# Nanobody mutations against a putative bacterial enzyme related to lactoylglutathione lyase

Target, a putative enzyme related to lactoylglutathione lyase: MAKVLGVGGIFFKTQDAAALREWYARVLGLEISDWGMFFTPDMVKDKPGSGTVFSAFSADSDYFKPSEKEFMFNLIVDDMDGMLARAKEAGVWPVKQQEESYGRFAHIIDLEGRKIELWEPKPTPEQT

Starting nanobody, numbered sequentially along the chain: QVQLVESGGGLVQAGGSLRLSCAASGRTSSIRQMGWFRQAPGKERDIVAAIVILVDFTYYADSVKGRFTISRDNAKNTVYLQMNSLKPEDTAVYYCNAISFDKATKKFYVSWGQGTQVTVSS

The predicted pose of the binder on its target:
């Protein structure tokens, strides 16, 4: 039977594509070409607990605040301390950080007011 | 190049108010974000509030929400921080910051002011 196998892409609009690409490169080390960026399964194979979430939040949720967009990006990082140090060199500080059993999280605001949740995954404990 | 000059710091009693100002000069049309940061003795510098210029979007650290307000005077290229209900924990050097995009070099630049001391006594 036919199945959906996963999220194949995220597409969004920008007011300045050149500035956006440079911002993501400088702040997050993300090299976005004019066609975009392609993440492969191999990039997270050594990060147990990682995955792709497809979820809807209630219309009443304030989790995306202060962003007024109807969406938020979650981006997996390999090293939160290193990533935040890079961002701070570019003048970008997290507005929130938190530690959970399934990972570390930090929230930053992009060039055009989108909220980005950075996630360093942690393996969940398992029963043996 | 963007130059930033802070003013308005000083000594104030707990519960009081201060208004910080940051005047920008130079290539001010290239500015994409301005913000306020602070560094308490023995602590790392951290964000207080910021404004994303193009979309007039403001955001705050949790520790100052409801007490501090960032605003901008577009005509004067000046950003303000209104600080109400001040606590001793707010004692720090406050820095203004700007992030600029230079279309000719296609690069972002970060500019900092000299800092202004805010001391909140109990």

All structures and binding outcomes here are predictions, with no experimental measurements behind them.

Round 1. Grafting V55→R + F101→D onto the starting binder is predicted to loosen its grip greatly. V55 in CDR2 only grazes target Q15 and E112, while F101 in CDR3 rests against helix residues A19 and E22. The variant has no reliable pose, but replacing a ring with a carboxylate near target E22 could cost packing and add repulsion.

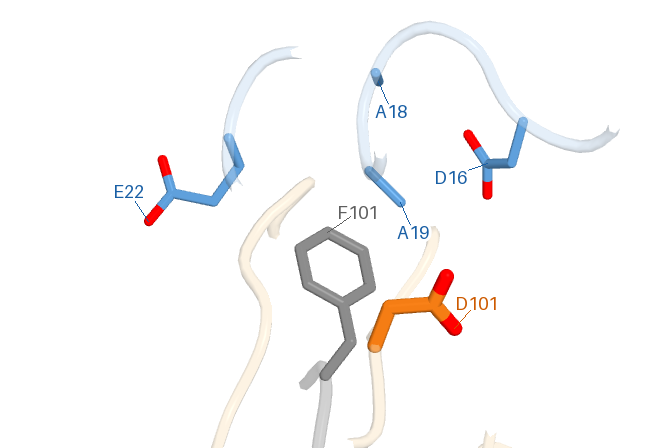
F101→D near target D16, A18, A19 and E22, with the old side chain gray, the new one orange and target residues blue. Throughout, dashed lines are the polar contacts of just the one model drawn; the text goes by what most predictions agree on, which may be fewer bonds.

Round 2. The Y59→I + K106→R pair severely compromises predicted affinity. Y59 in CDR2 lies against target P66, V95 and I109, whereas K106 in CDR3 only brushes E22. The variant cannot be placed with confidence. Losing a broad ring from a hydrophobic patch is the likelier cause.

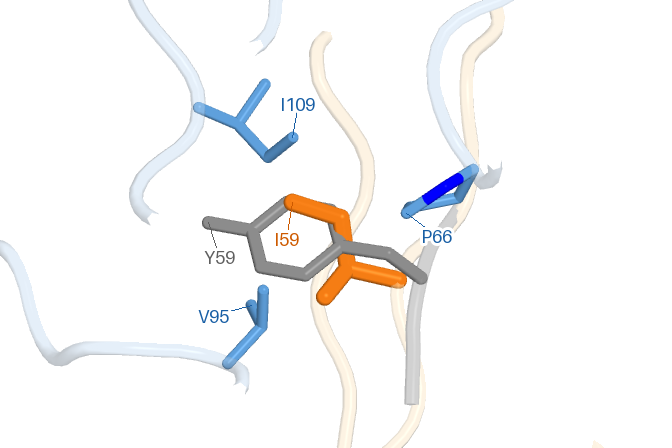
Y59→I beside target P66, V95 and I109.

Round 3. For R32→L + V110→G, the computed effect on binding is strongly unfavorable. R32 in CDR1 forms a salt bridge with target D16 and leans on L111, and V110 in CDR3 covers target A90 and G91. No dependable pose emerges. Leucine cannot pair with a charge and glycine has no side chain to pack, so either could be responsible.

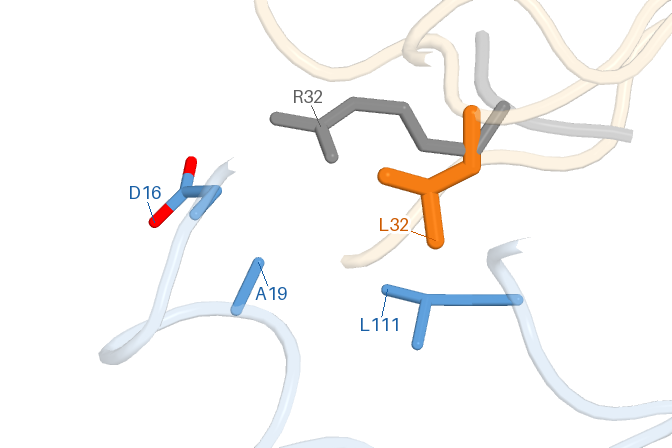
R32→L with target D16, A19 and L111.

Round 4. Adding R32→L + L54→I should make binding much weaker, according to the prediction. The arginine that pairs with target D16 is again removed, and the CDR2 leucine against target Q15 becomes β-branched. The pose is again uncertain, which points toward the shared R32→L without isolating it.

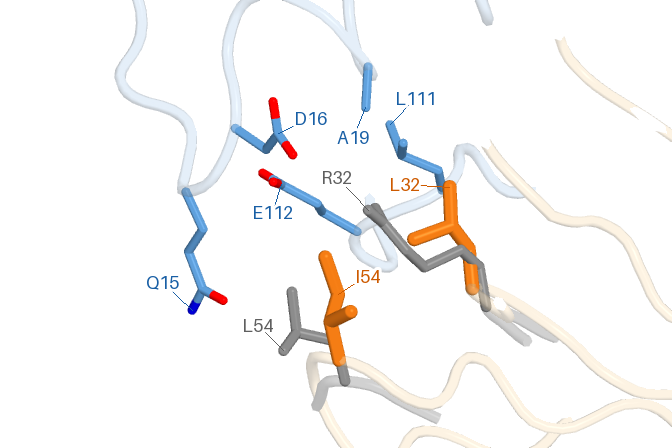
L54→I and R32→L near target Q15, D16, L111 and E112.

Round 5. As modelled, the L54→R + V110→Y variant may well bind far less tightly than the working design, still the starting sequence. Compact side chains against target Q15 and A90/G91 give way to larger, more polar ones. Crowding is plausible, though there is no trustworthy pose to confirm it.

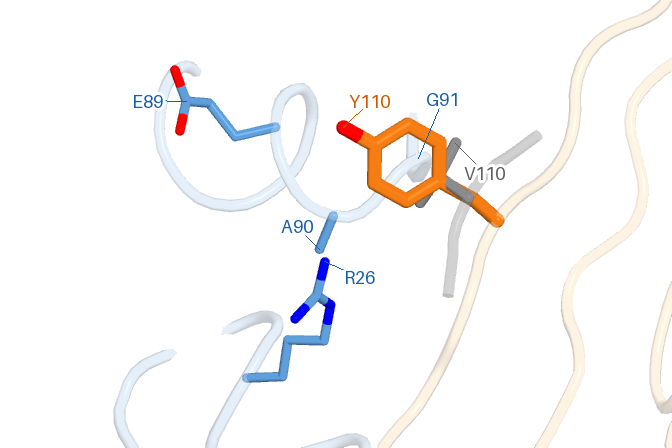
V110→Y near target R26, E89, A90 and G91.

Round 6. Introducing F57→L + K103→R greatly improves the predicted grip, and this variant becomes the working design. In CDR3, K103 has no stable contact, but R103 forms a salt bridge with target D16, perhaps through its longer reach and broad guanidinium group. In CDR2, L57 keeps the ring's contacts with target P66 and S67 but gives up I109 and G113. The salt bridge is an attractive explanation, although the mutations are not tested separately.

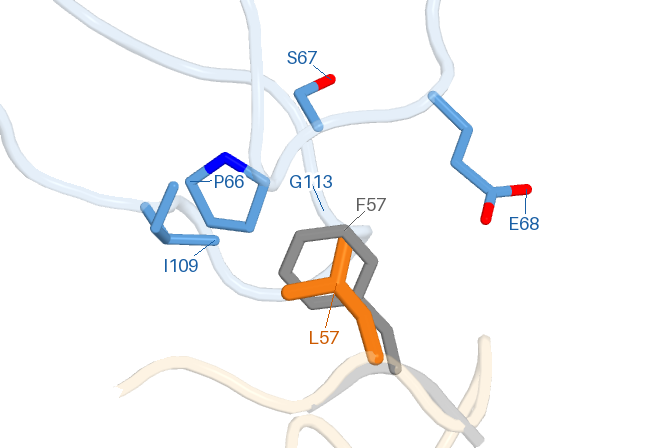
F57→L among target P66, S67, E68, I109 and G113.

Round 7. The L54→F + I99→A mutations sharply reduce computed affinity. In the working design, L54 sits against target Q15 and E112, and I99 in CDR3 against G91. No credible pose is found for the variant. The ring may fit poorly, or alanine may be too short to cover the target's glycine.

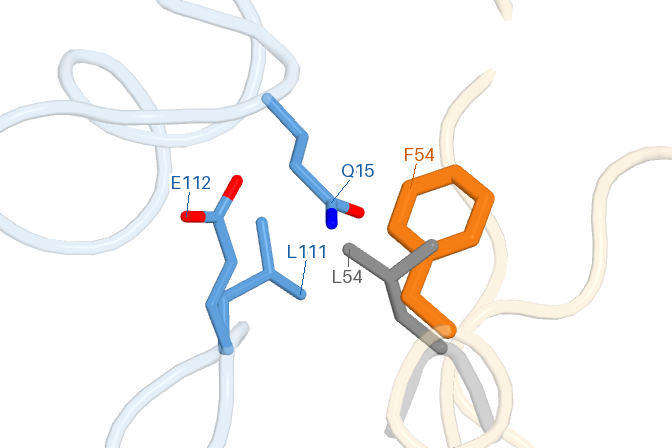
L54→F near target Q15, L111 and E112.

Round 8. The predicted effect of Y59→R + F101→H is highly unfavorable for binding. Y59 covers target P66, V95 and I109, and F101 covers A19 and E22. The variant's placement is unresolved, but charged or polar replacements would be expected to suit these largely nonpolar contacts poorly.

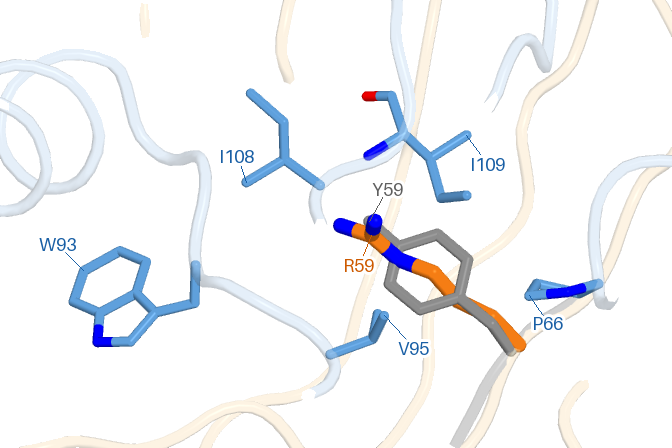
Y59→R with target P66, W93, V95 and I109.

Round 9. Adding Q33→S + V110→M is expected to weaken binding. S33 in CDR1 loses the glutamine's faint contact with target G91. M110 keeps target G91 but loses A90, suggesting that a long, flexible chain fits less snugly than valine. A new contact between binder F108 and target R26 evidently does not compensate.

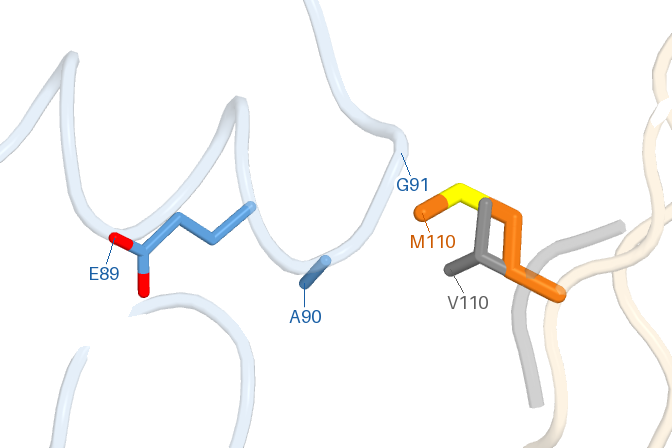
V110→M beside target E89, A90 and G91.

Round 10. The K106→L + F108→L variant may well bind more tightly in the model, and both CDR3 mutations are carried forward. L108 retains target E22 and W23, gives up A19 and L111, and adds a backbone hydrogen bond to R26. Position 106 stays peripheral, now skimming target A18 as well as E22, while binder F101 gains A18. The loop may settle better along the target's helix, though neither mutation can be credited alone.

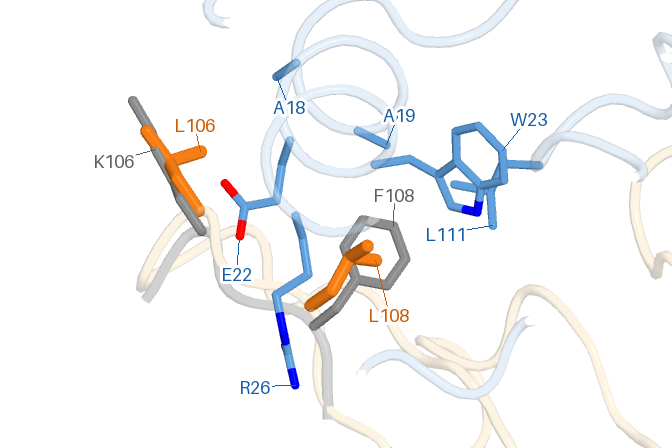
F108→L and K106→L with target A18, A19, E22, W23, R26 and L111.

Round 11. Grafting I99→F + K107→Y onto the working design markedly loosens its modelled grip. F99 extends from target G91 to A90 and V92, and position 107 trades a glancing contact with E22 for one with R26. Binder Q33 gains hydrogen bonds to the backbone of target D110 and L111. However, binder V110 loses A90 and G91, and V55 loses E112, so the larger ring may displace useful packing.

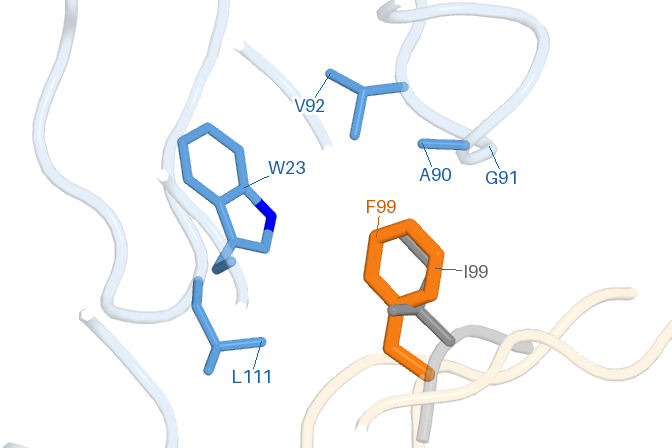
F99 and the original isoleucine for I99→F, with target W23, A90, G91, V92 and L111.

Round 12. The F101→V + V110→T pair heavily compromises predicted affinity. V101 keeps target A19 and gains L111, but loses A18 and E22. T110 hydrogen-bonds to the backbone of target A90 while losing G91. Binder Q33, V52 and L106 gain contacts, but L54 and V55 both leave target E112. The new interactions apparently cannot replace the lost packing.

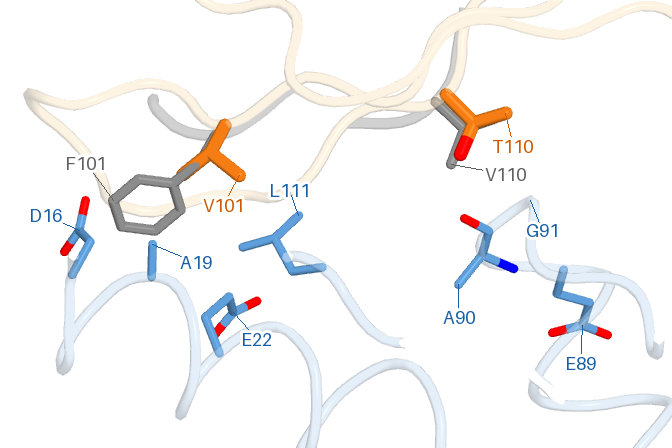
V110→T and F101→V near target A19, E22, A90, G91 and L111.

Round 13. For L57→Y + Y109→E, the computed effect on binding is unfavorable. Y57 loses target P66, keeps S67, reaches E68 and G113, and hydrogen-bonds to the E68 backbone. Binder position 109 only grazes target R26 before and after, with no salt bridge from the glutamate. Losing P66 may matter, but the contacts do not clearly explain the result.

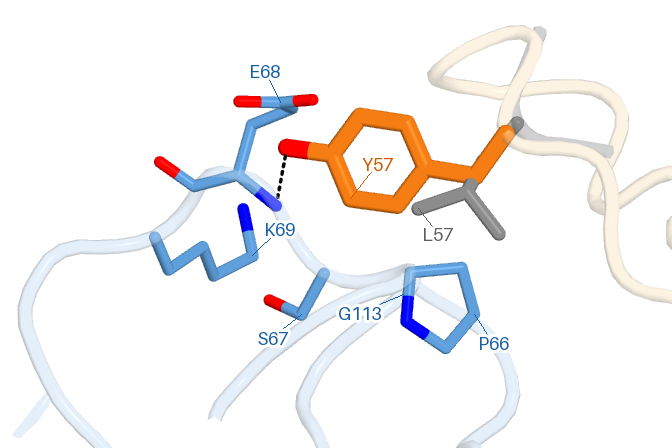
L57→Y beside target P66, S67, E68 and G113.

Round 14. Adding V55→L + Y59→K is predicted to make binding much weaker. The valine against target E112 grows, and the ring over target P66, V95 and I109 becomes a flexible cation. No convincing pose results, as with the earlier variants lacking Y59.

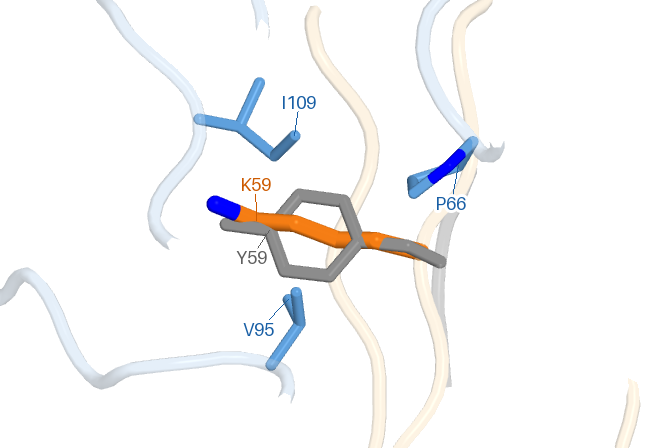
Y59→K with target P66, V95 and I109.

Round 15. By the calculation, the Y59→V + L108→D variant may well bind far less tightly than the working design. V59 holds only target V95, losing P66 and I109. D108 loses target W23 and the hydrogen bond to R26. It makes a backbone hydrogen bond to E22 but brings like charges together there, and binder R32 slips off target L111. Lost hydrophobic cover and repulsion probably both contribute.

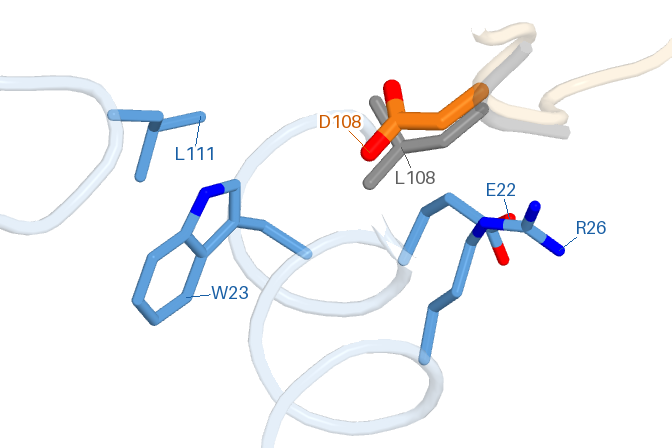
L108→D near target E22, W23, R26 and L111.

Round 16. Introducing M34→V + T58→A improves the predicted grip, and both mutations are kept. Position 34 in CDR1 has no lasting target contact in either form, and position 58 in CDR2 only brushes target P66 in both. Neighboring L57 exchanges target S67 for G113. The contacts do not explain the gain, which may be indirect.

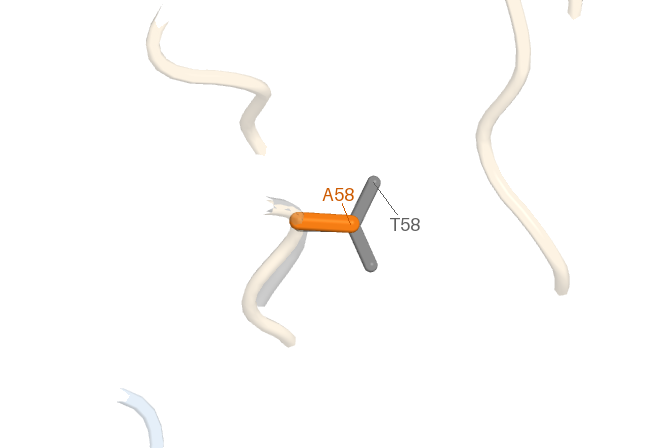
T58→A, with no target residue close enough to be drawn.

The best design overall carries M34→V + F57→L + T58→A + K103→R + K106→L + F108→L. It has a confidently modelled interface and is predicted to bind far better than the starting nanobody.

Final sequence: QVQLVESGGGLVQAGGSLRLSCAASGRTSSIRQVGWFRQAPGKERDIVAAIVILVDLAYYADSVKGRFTISRDNAKNTVYLQMNSLKPEDTAVYYCNAISFDRATLKLYVSWGQGTQVTVSS

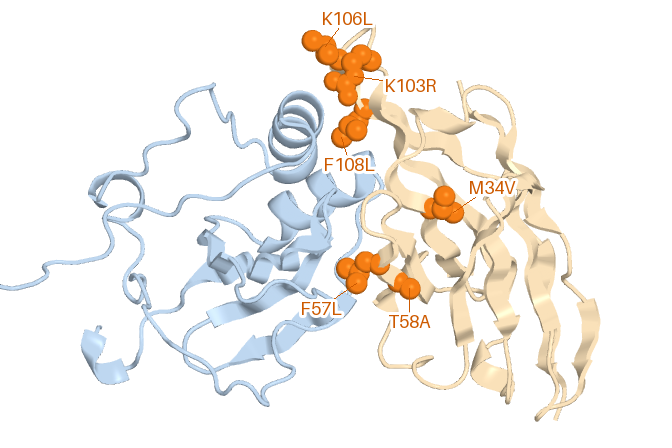
The whole final complex, with the target pale blue, the binder pale orange and side chains that differ from the start as orange spheres.

The predictions favor a binder that combines hydrophobic packing with positive charge at target D16, supplied by R32 and R103. They favor aromatic rings at two sites: Y59 over target P66, V95 and I109, and F101 against target A18, A19 and E22. Elsewhere, modest aliphatic side chains fare best. L54 meets target Q15 and joins V52 and V55 at E112, L57 meets P66 and G113, and I99 and V110 cover the A90/G91 surface. L108 lies against target E22 and W23, with backbone hydrogen bonds to E22 and R26. Framework residues F37, R45, I47 and W112 surround target W93, but their importance is untested.

The predictions argue against removing R32, replacing Y59 or F101, placing acids near target E22, or changing the size or polarity of binder residues 54, 55, 99 and 110. Extra hydrogen bonds do not appear to repay lost packing. Because every round changes two residues, these preferences are inferences, best supported where different pairings agree, as at binder positions 59, 101 and 110.